# A nanobody against a DUF4404 domain: mutations at the interface

A helical glutamine, flanked by greasy and charged side chains, marks this site on a DUF4404 domain-containing protein from unclassified Gammaproteobacteria. Every structure and effect described here comes from structure prediction, and no binding has been measured.

Target sequence: MSDIKLQNELEKLRREVNNPASDNEAIREKLNLLINDIEKKLDQPADEDHHRYLVRGIKDAIRQFESEHLRATAILNDIMVILSNMGI

Starting nanobody: QVQLQESGGGLVQPGGSLRLSCAASGTIVSSVRMGWYRQAPGKERELVASISGPGRTIYAESVEGRFTISRDNVKNTLYLQMNSLKPEDTAMYYCRDQYNQSWGQGTQVTVSS

Numbering is sequential along each chain, not by an antibody scheme. That glutamine is the target's Gln7, and the nanobody reaches it and its surroundings with all three CDR loops and some framework. All mutations are in the nanobody, and each variant is compared with the current lead, initially the starting design.

## 1. Asparagine at 33

Asparagine goes in place of Arg33 in CDR1, which rests against target Gln7 and forms salt bridges with target Glu39 and Asp43. Predicted affinity decreases sharply, and no reliable binding arrangement emerges. Asparagine probably lacks the reach and charge to engage those acids.

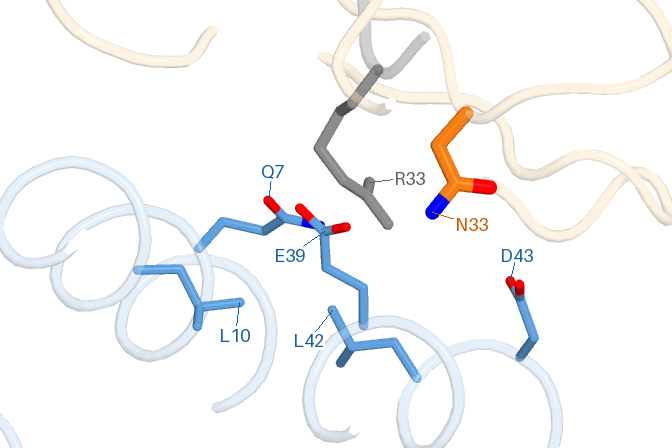
Asparagine (new, orange) replaces Arg33 (old, gray) near target Gln7, Glu39 and Asp43 (blue). Here and below, any dashes link polar atoms that lie close in one sampled model; the discussion ignores those that don't recur across predictions.

## 2. Lysine at 33

Lysine in place of Arg33 keeps a positive charge opposite the same two acids. This variant scores far below the lead, with its placement uncertain. Charge alone seems insufficient; arginine's broad guanidinium group may matter because it donates several hydrogen bonds at once.

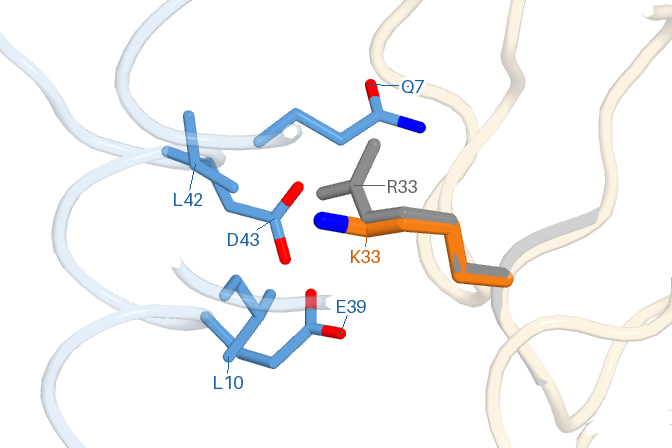
Lysine at 33, overlaid on the earlier pose near target Gln7, Glu39 and Asp43.

## 3. Leucine at 96, lysine at 99

In CDR3, leucine replaces Arg96, which pairs with target Glu11 but lies near the like-charged target Arg15. Lysine replaces Tyr99, which leans on target Arg14. Predicted affinity increases, and this becomes the lead.

Leu96 only grazes Glu11, and Lys99 brushes target Arg14 and Asn18. Nanobody Gln98 gains packing against Arg14, and Gln101 against Asn18, while the Arg33 bridge to Asp43 and nanobody Ser50's hydrogen bond to Gln7 disappear. Relief of repulsion near Arg15 may contribute, but neither mutation is tested alone.

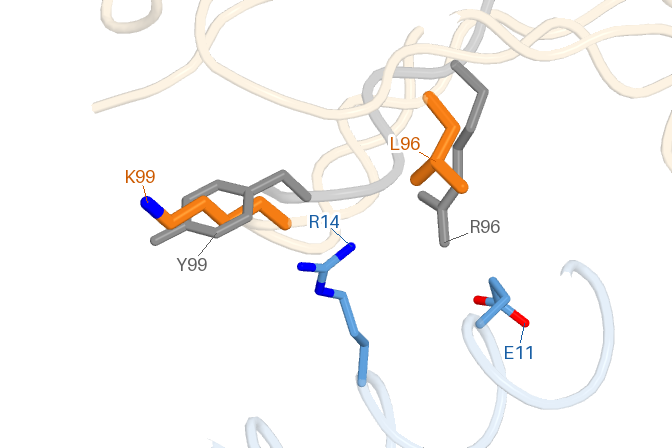
Leucine at 96 and lysine at 99, with target Glu11 and Arg14.

## 4. Proline at 52

Proline takes the place of CDR2's Ser52, a hydrogen-bond partner of target Asp43. The mutation is expected to hurt badly, and the complex cannot be modelled with confidence. Proline has no donor for the carboxylate and may also distort the loop.

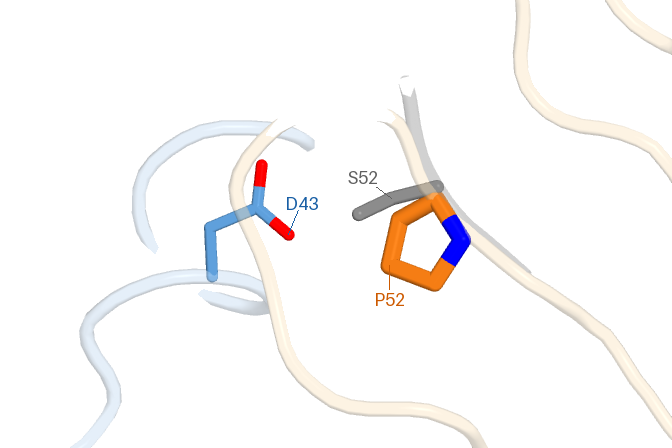
Proline at 52, overlaid on the earlier pose beside target Asp43.

## 5. Valine at 50, threonine at 52

Valine replaces CDR2's Ser50, now only skimming target Gln7, and threonine replaces Ser52 opposite target Asp43. The pair scores far below the lead and has no dependable pose. Threonine keeps a hydroxyl, so crowding by branched side chains is plausible, though either mutation could be responsible.

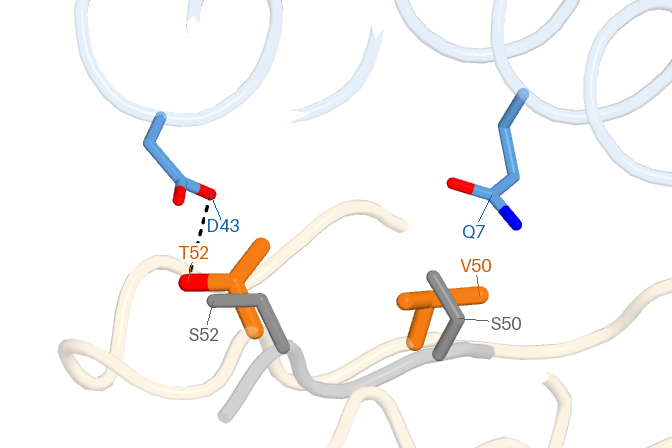
Valine at 50 and threonine at 52, with target Gln7 and Asp43.

## 6. Proline at 32, lysine at 53

Proline replaces Val32 in CDR1 and lysine replaces Gly53 in CDR2; neither original residue makes lasting contact with the target. Predicted affinity falls steeply.

Pro32 just reaches target Arg14 and Glu39, while Lys53 finds no steady partner. Nanobody Arg33 recovers its bridge to Asp43, but Gln101 loses its packing against Arg14 and Asn18. Altered loop shape is a possible cause, since proline restricts the backbone and glycine frees it.

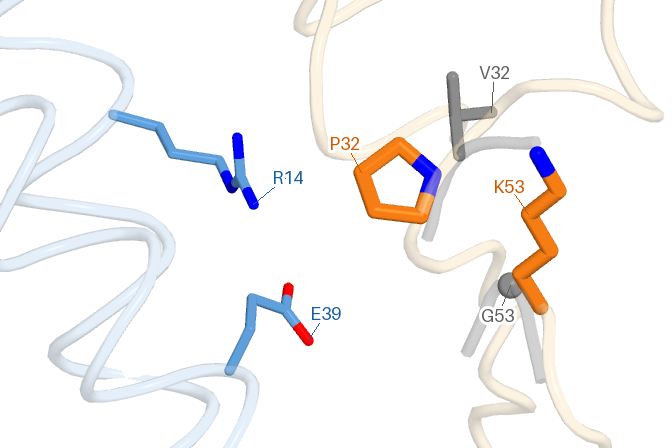
Proline at 32 and lysine at 53, with target Arg14 and Glu39.

## 7. Tryptophan at 33, valine at 50

Tryptophan replaces Arg33, which in the current lead bridges to target Glu39 and lies near target Arg14. Valine replaces Ser50 beside target Gln7. Together they are expected to hurt greatly, and the model settles on no trustworthy complex. Losing the salt bridge could suffice, although valine's share is unknown.

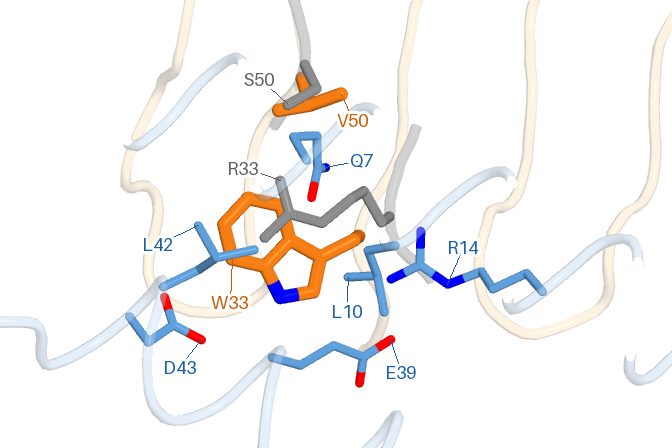
Tryptophan at 33 and valine at 50, with target Gln7, Arg14, Glu39 and Asp43.

## 8. Threonine at 33, arginine at 99

This variant has threonine in place of Arg33, the partner of target Glu39, and arginine in place of Lys99, which lightly touches target Arg14 and Asn18. It scores far below the lead, with its position unresolved. An extra arginine in CDR3 apparently cannot make up for the one removed from CDR1.

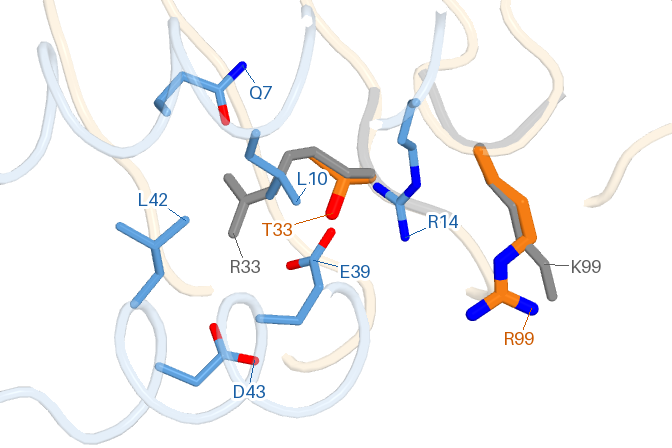
Threonine at 33 and arginine at 99, overlaid on the earlier pose near target Arg14 and Glu39.

## 9. Alanine at 54, phenylalanine at 59

In CDR2, alanine replaces Pro54, which lies against target Asp43, and phenylalanine replaces Tyr59, at the edge of target Ile4. The variant scores above the lead and takes over from it. Both new residues make only glancing contact with those same partners, so the contacts do not explain the gain.

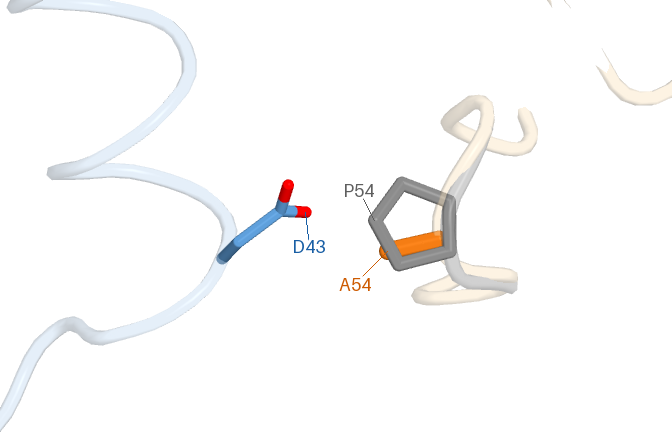
Alanine at 54 beside target Asp43.

## 10. Asparagine at 59, phenylalanine at 98

Asparagine replaces Phe59, which skims target Ile4. Phenylalanine replaces CDR3's Gln98, which lies against target Glu11 and Arg14 and hydrogen-bonds to the latter. Predicted affinity decreases.

Asn59 still skims Ile4, and Phe98 retains only the Glu11 packing. Nanobody Ser50 regains its bond to Gln7 and Arg33 no longer sits near Arg14, but hydrogen bonds from nanobody Tyr37 to Gln7 and Gln101 to Glu11 vanish. The ring may disrupt a polar network, though it is not tested alone.

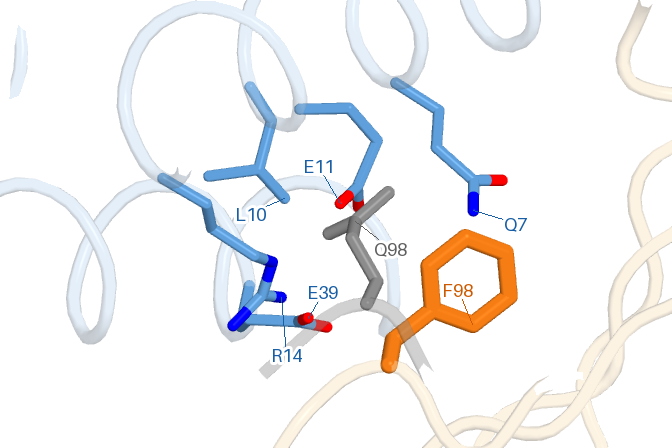
Phenylalanine at 98, with target Gln7, Glu11 and Arg14.

## 11. Asparagine at 33, valine at 59

Asparagine replaces Arg33 opposite target Glu39, and valine replaces Phe59 near target Ile4. The result scores far below the lead.

The nanobody adopts a different pose: Asn33 lies against target Ser67 and Leu70 and hydrogen-bonds to target Thr73, while Val59 has no steady contact. The shift suggests that Arg33 helps hold the nanobody at the original site.

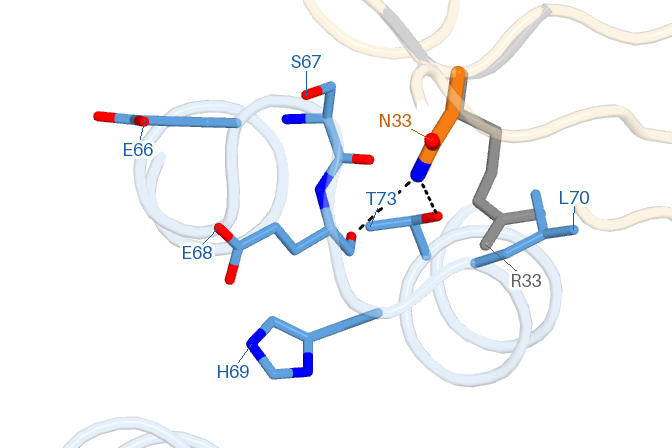
Asparagine at 33, with the old nanobody overlaid on the new pose near target Ser67, Leu70 and Thr73.

## 12. Isoleucine at 52, glycine at 56

Isoleucine replaces Ser52, the donor to target Asp43. Glycine replaces CDR2's Arg56, which hydrogen-bonds to the backbone of target Leu42 and lies along target Asp43 and Pro45. A large loss of affinity is predicted, with no convincing pose. Removing both side chains' hydrogen bonds probably leaves CDR2 little grip on this helix end.

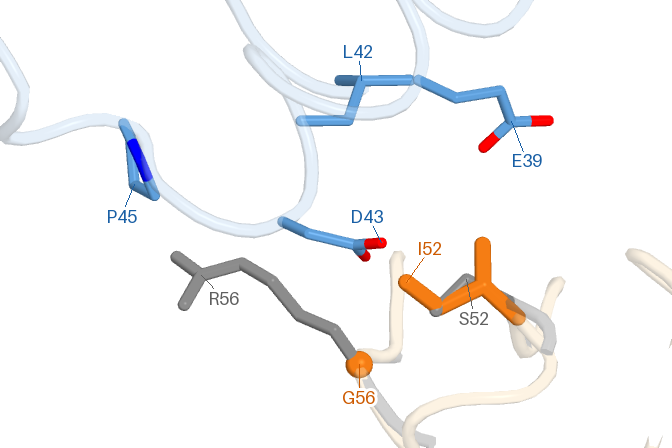
Isoleucine at 52 and glycine at 56, overlaid on the earlier pose near target Leu42, Asp43 and Pro45.

## 13. Proline at 57

Proline goes in place of Thr57, a CDR2 residue with no persistent target contact. The mutation is expected to help, and it joins the lead.

Pro57 likewise stays clear of the target, but nanobody Ser50 regains its hydrogen bond to target Gln7. Proline may steady the backbone between nanobody Arg56 and Ile58, which both touch the target. The regained bond is no guarantee, since variant 10 also has it.

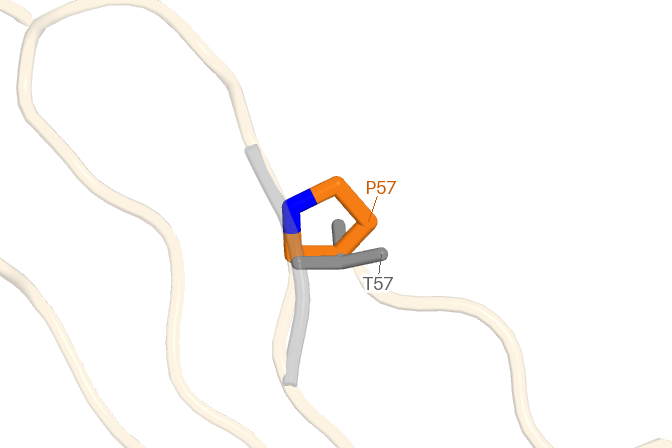
Proline at 57, with no target residue close enough to draw.

## 14. Leucine at 33

Leucine in place of Arg33 removes both the bridge to target Glu39 and the like charge near target Arg14. Predicted affinity drops a long way, and the docking becomes unreliable. The bridge seems to be worth more than any repulsion costs.

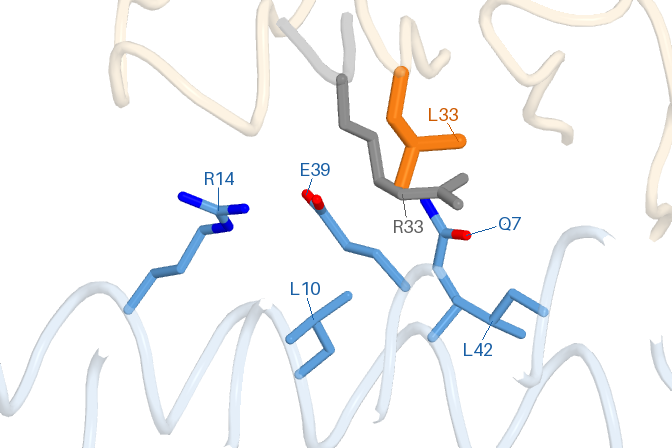
Leucine at 33, with target Gln7, Arg14 and Glu39.

## 15. Proline at 33, leucine at 99

Proline replaces Arg33, again removing the partner of target Glu39. Leucine replaces Lys99, whose backbone now hydrogen-bonds to target Asn18. This variant scores far below the lead, and its pose is indeterminate. Leucine could keep a backbone bond, so position 33 is the likelier cause.

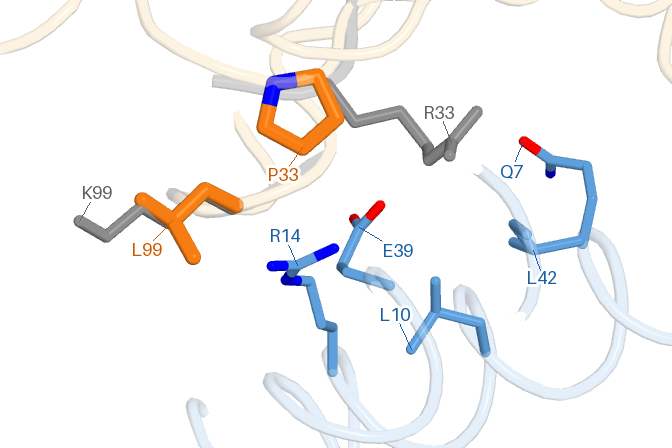
Proline at 33 and leucine at 99, overlaid on the earlier pose near target Arg14 and Glu39.

## 16. Tryptophan at 56

Tryptophan takes the place of Arg56, which contacts target Leu42, Asp43 and Pro45. The change is expected to hurt severely.

Trp56 keeps only the Asp43 packing, and nanobody Ser50 loses its bond to target Gln7. Arginine's flexible, positive side chain probably suits the exposed backbone and acid at this helix end better than a rigid ring does.

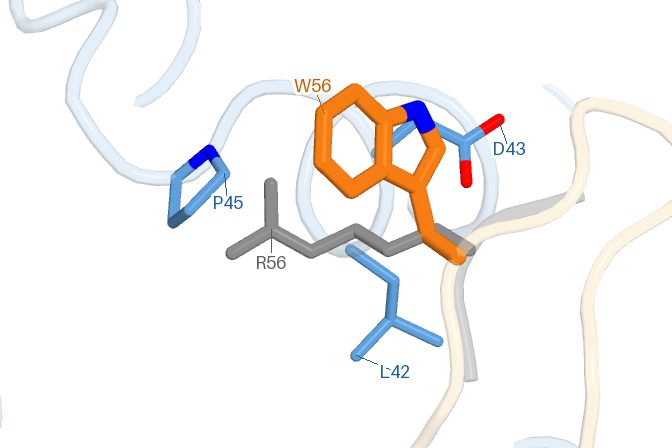
Tryptophan at 56, with target Leu42, Asp43 and Pro45.

## 17. Tyrosine at 50

Tyrosine replaces Ser50, which hydrogen-bonds to target Gln7. Predicted affinity decreases greatly, and no credible complex forms in the model. The hydroxyl survives, but the ring displaces it and probably crowds the interface.

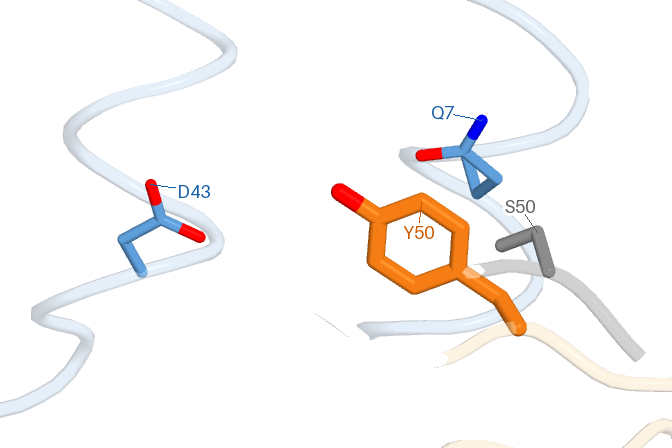
Tyrosine at 50, with target Gln7 and Asp43.

## What this target wants

Variant 13 is the best overall, scoring far above the start with a confidently predicted interface. It carries Ala54, Pro57, Phe59, Leu96 and Lys99.

Final nanobody: QVQLQESGGGLVQPGGSLRLSCAASGTIVSSVRMGWYRQAPGKERELVASISGAGRPIFAESVEGRFTISRDNVKNTLYLQMNSLKPEDTAMYYCLDQKNQSWGQGTQVTVSS

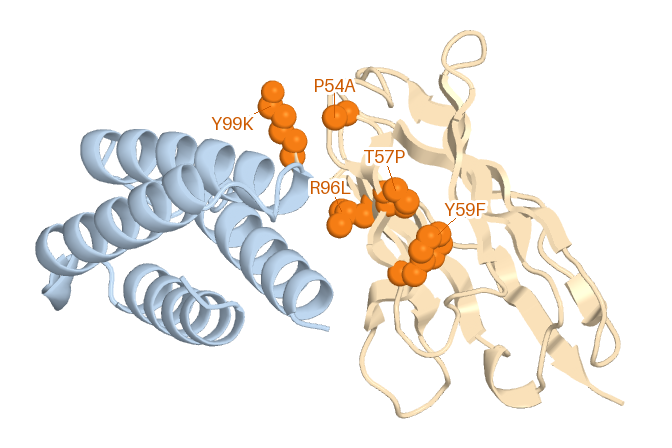
The final complex, with the target pale blue, the nanobody pale orange and side chains differing from the start as orange spheres.

The predictions favor arginine at nanobody position 33, paired with target Glu39; every variant without it fares far worse, even with lysine. They also favor small serines at 50 and 52, hydrogen-bonded to target Gln7 and Asp43, and arginine at 56 against target Leu42, Asp43 and Pro45.

In the final model, nanobody Leu47 and Ile58 provide hydrophobic cover for target Ile4, and Tyr37 adds a hydrogen bond to Gln7, though none of the three is varied. Polar Gln98 and Gln101 engage target Glu11 and Arg14, and an uncharged residue at 96 may suit the nearby Arg15.

The modelled gains come from peripheral positions, including proline at 57. The predictions argue against bulk at 50, losing the serine at 52, replacing either key arginine and, less certainly, an aromatic ring at 98 or changing 32 and 53 together.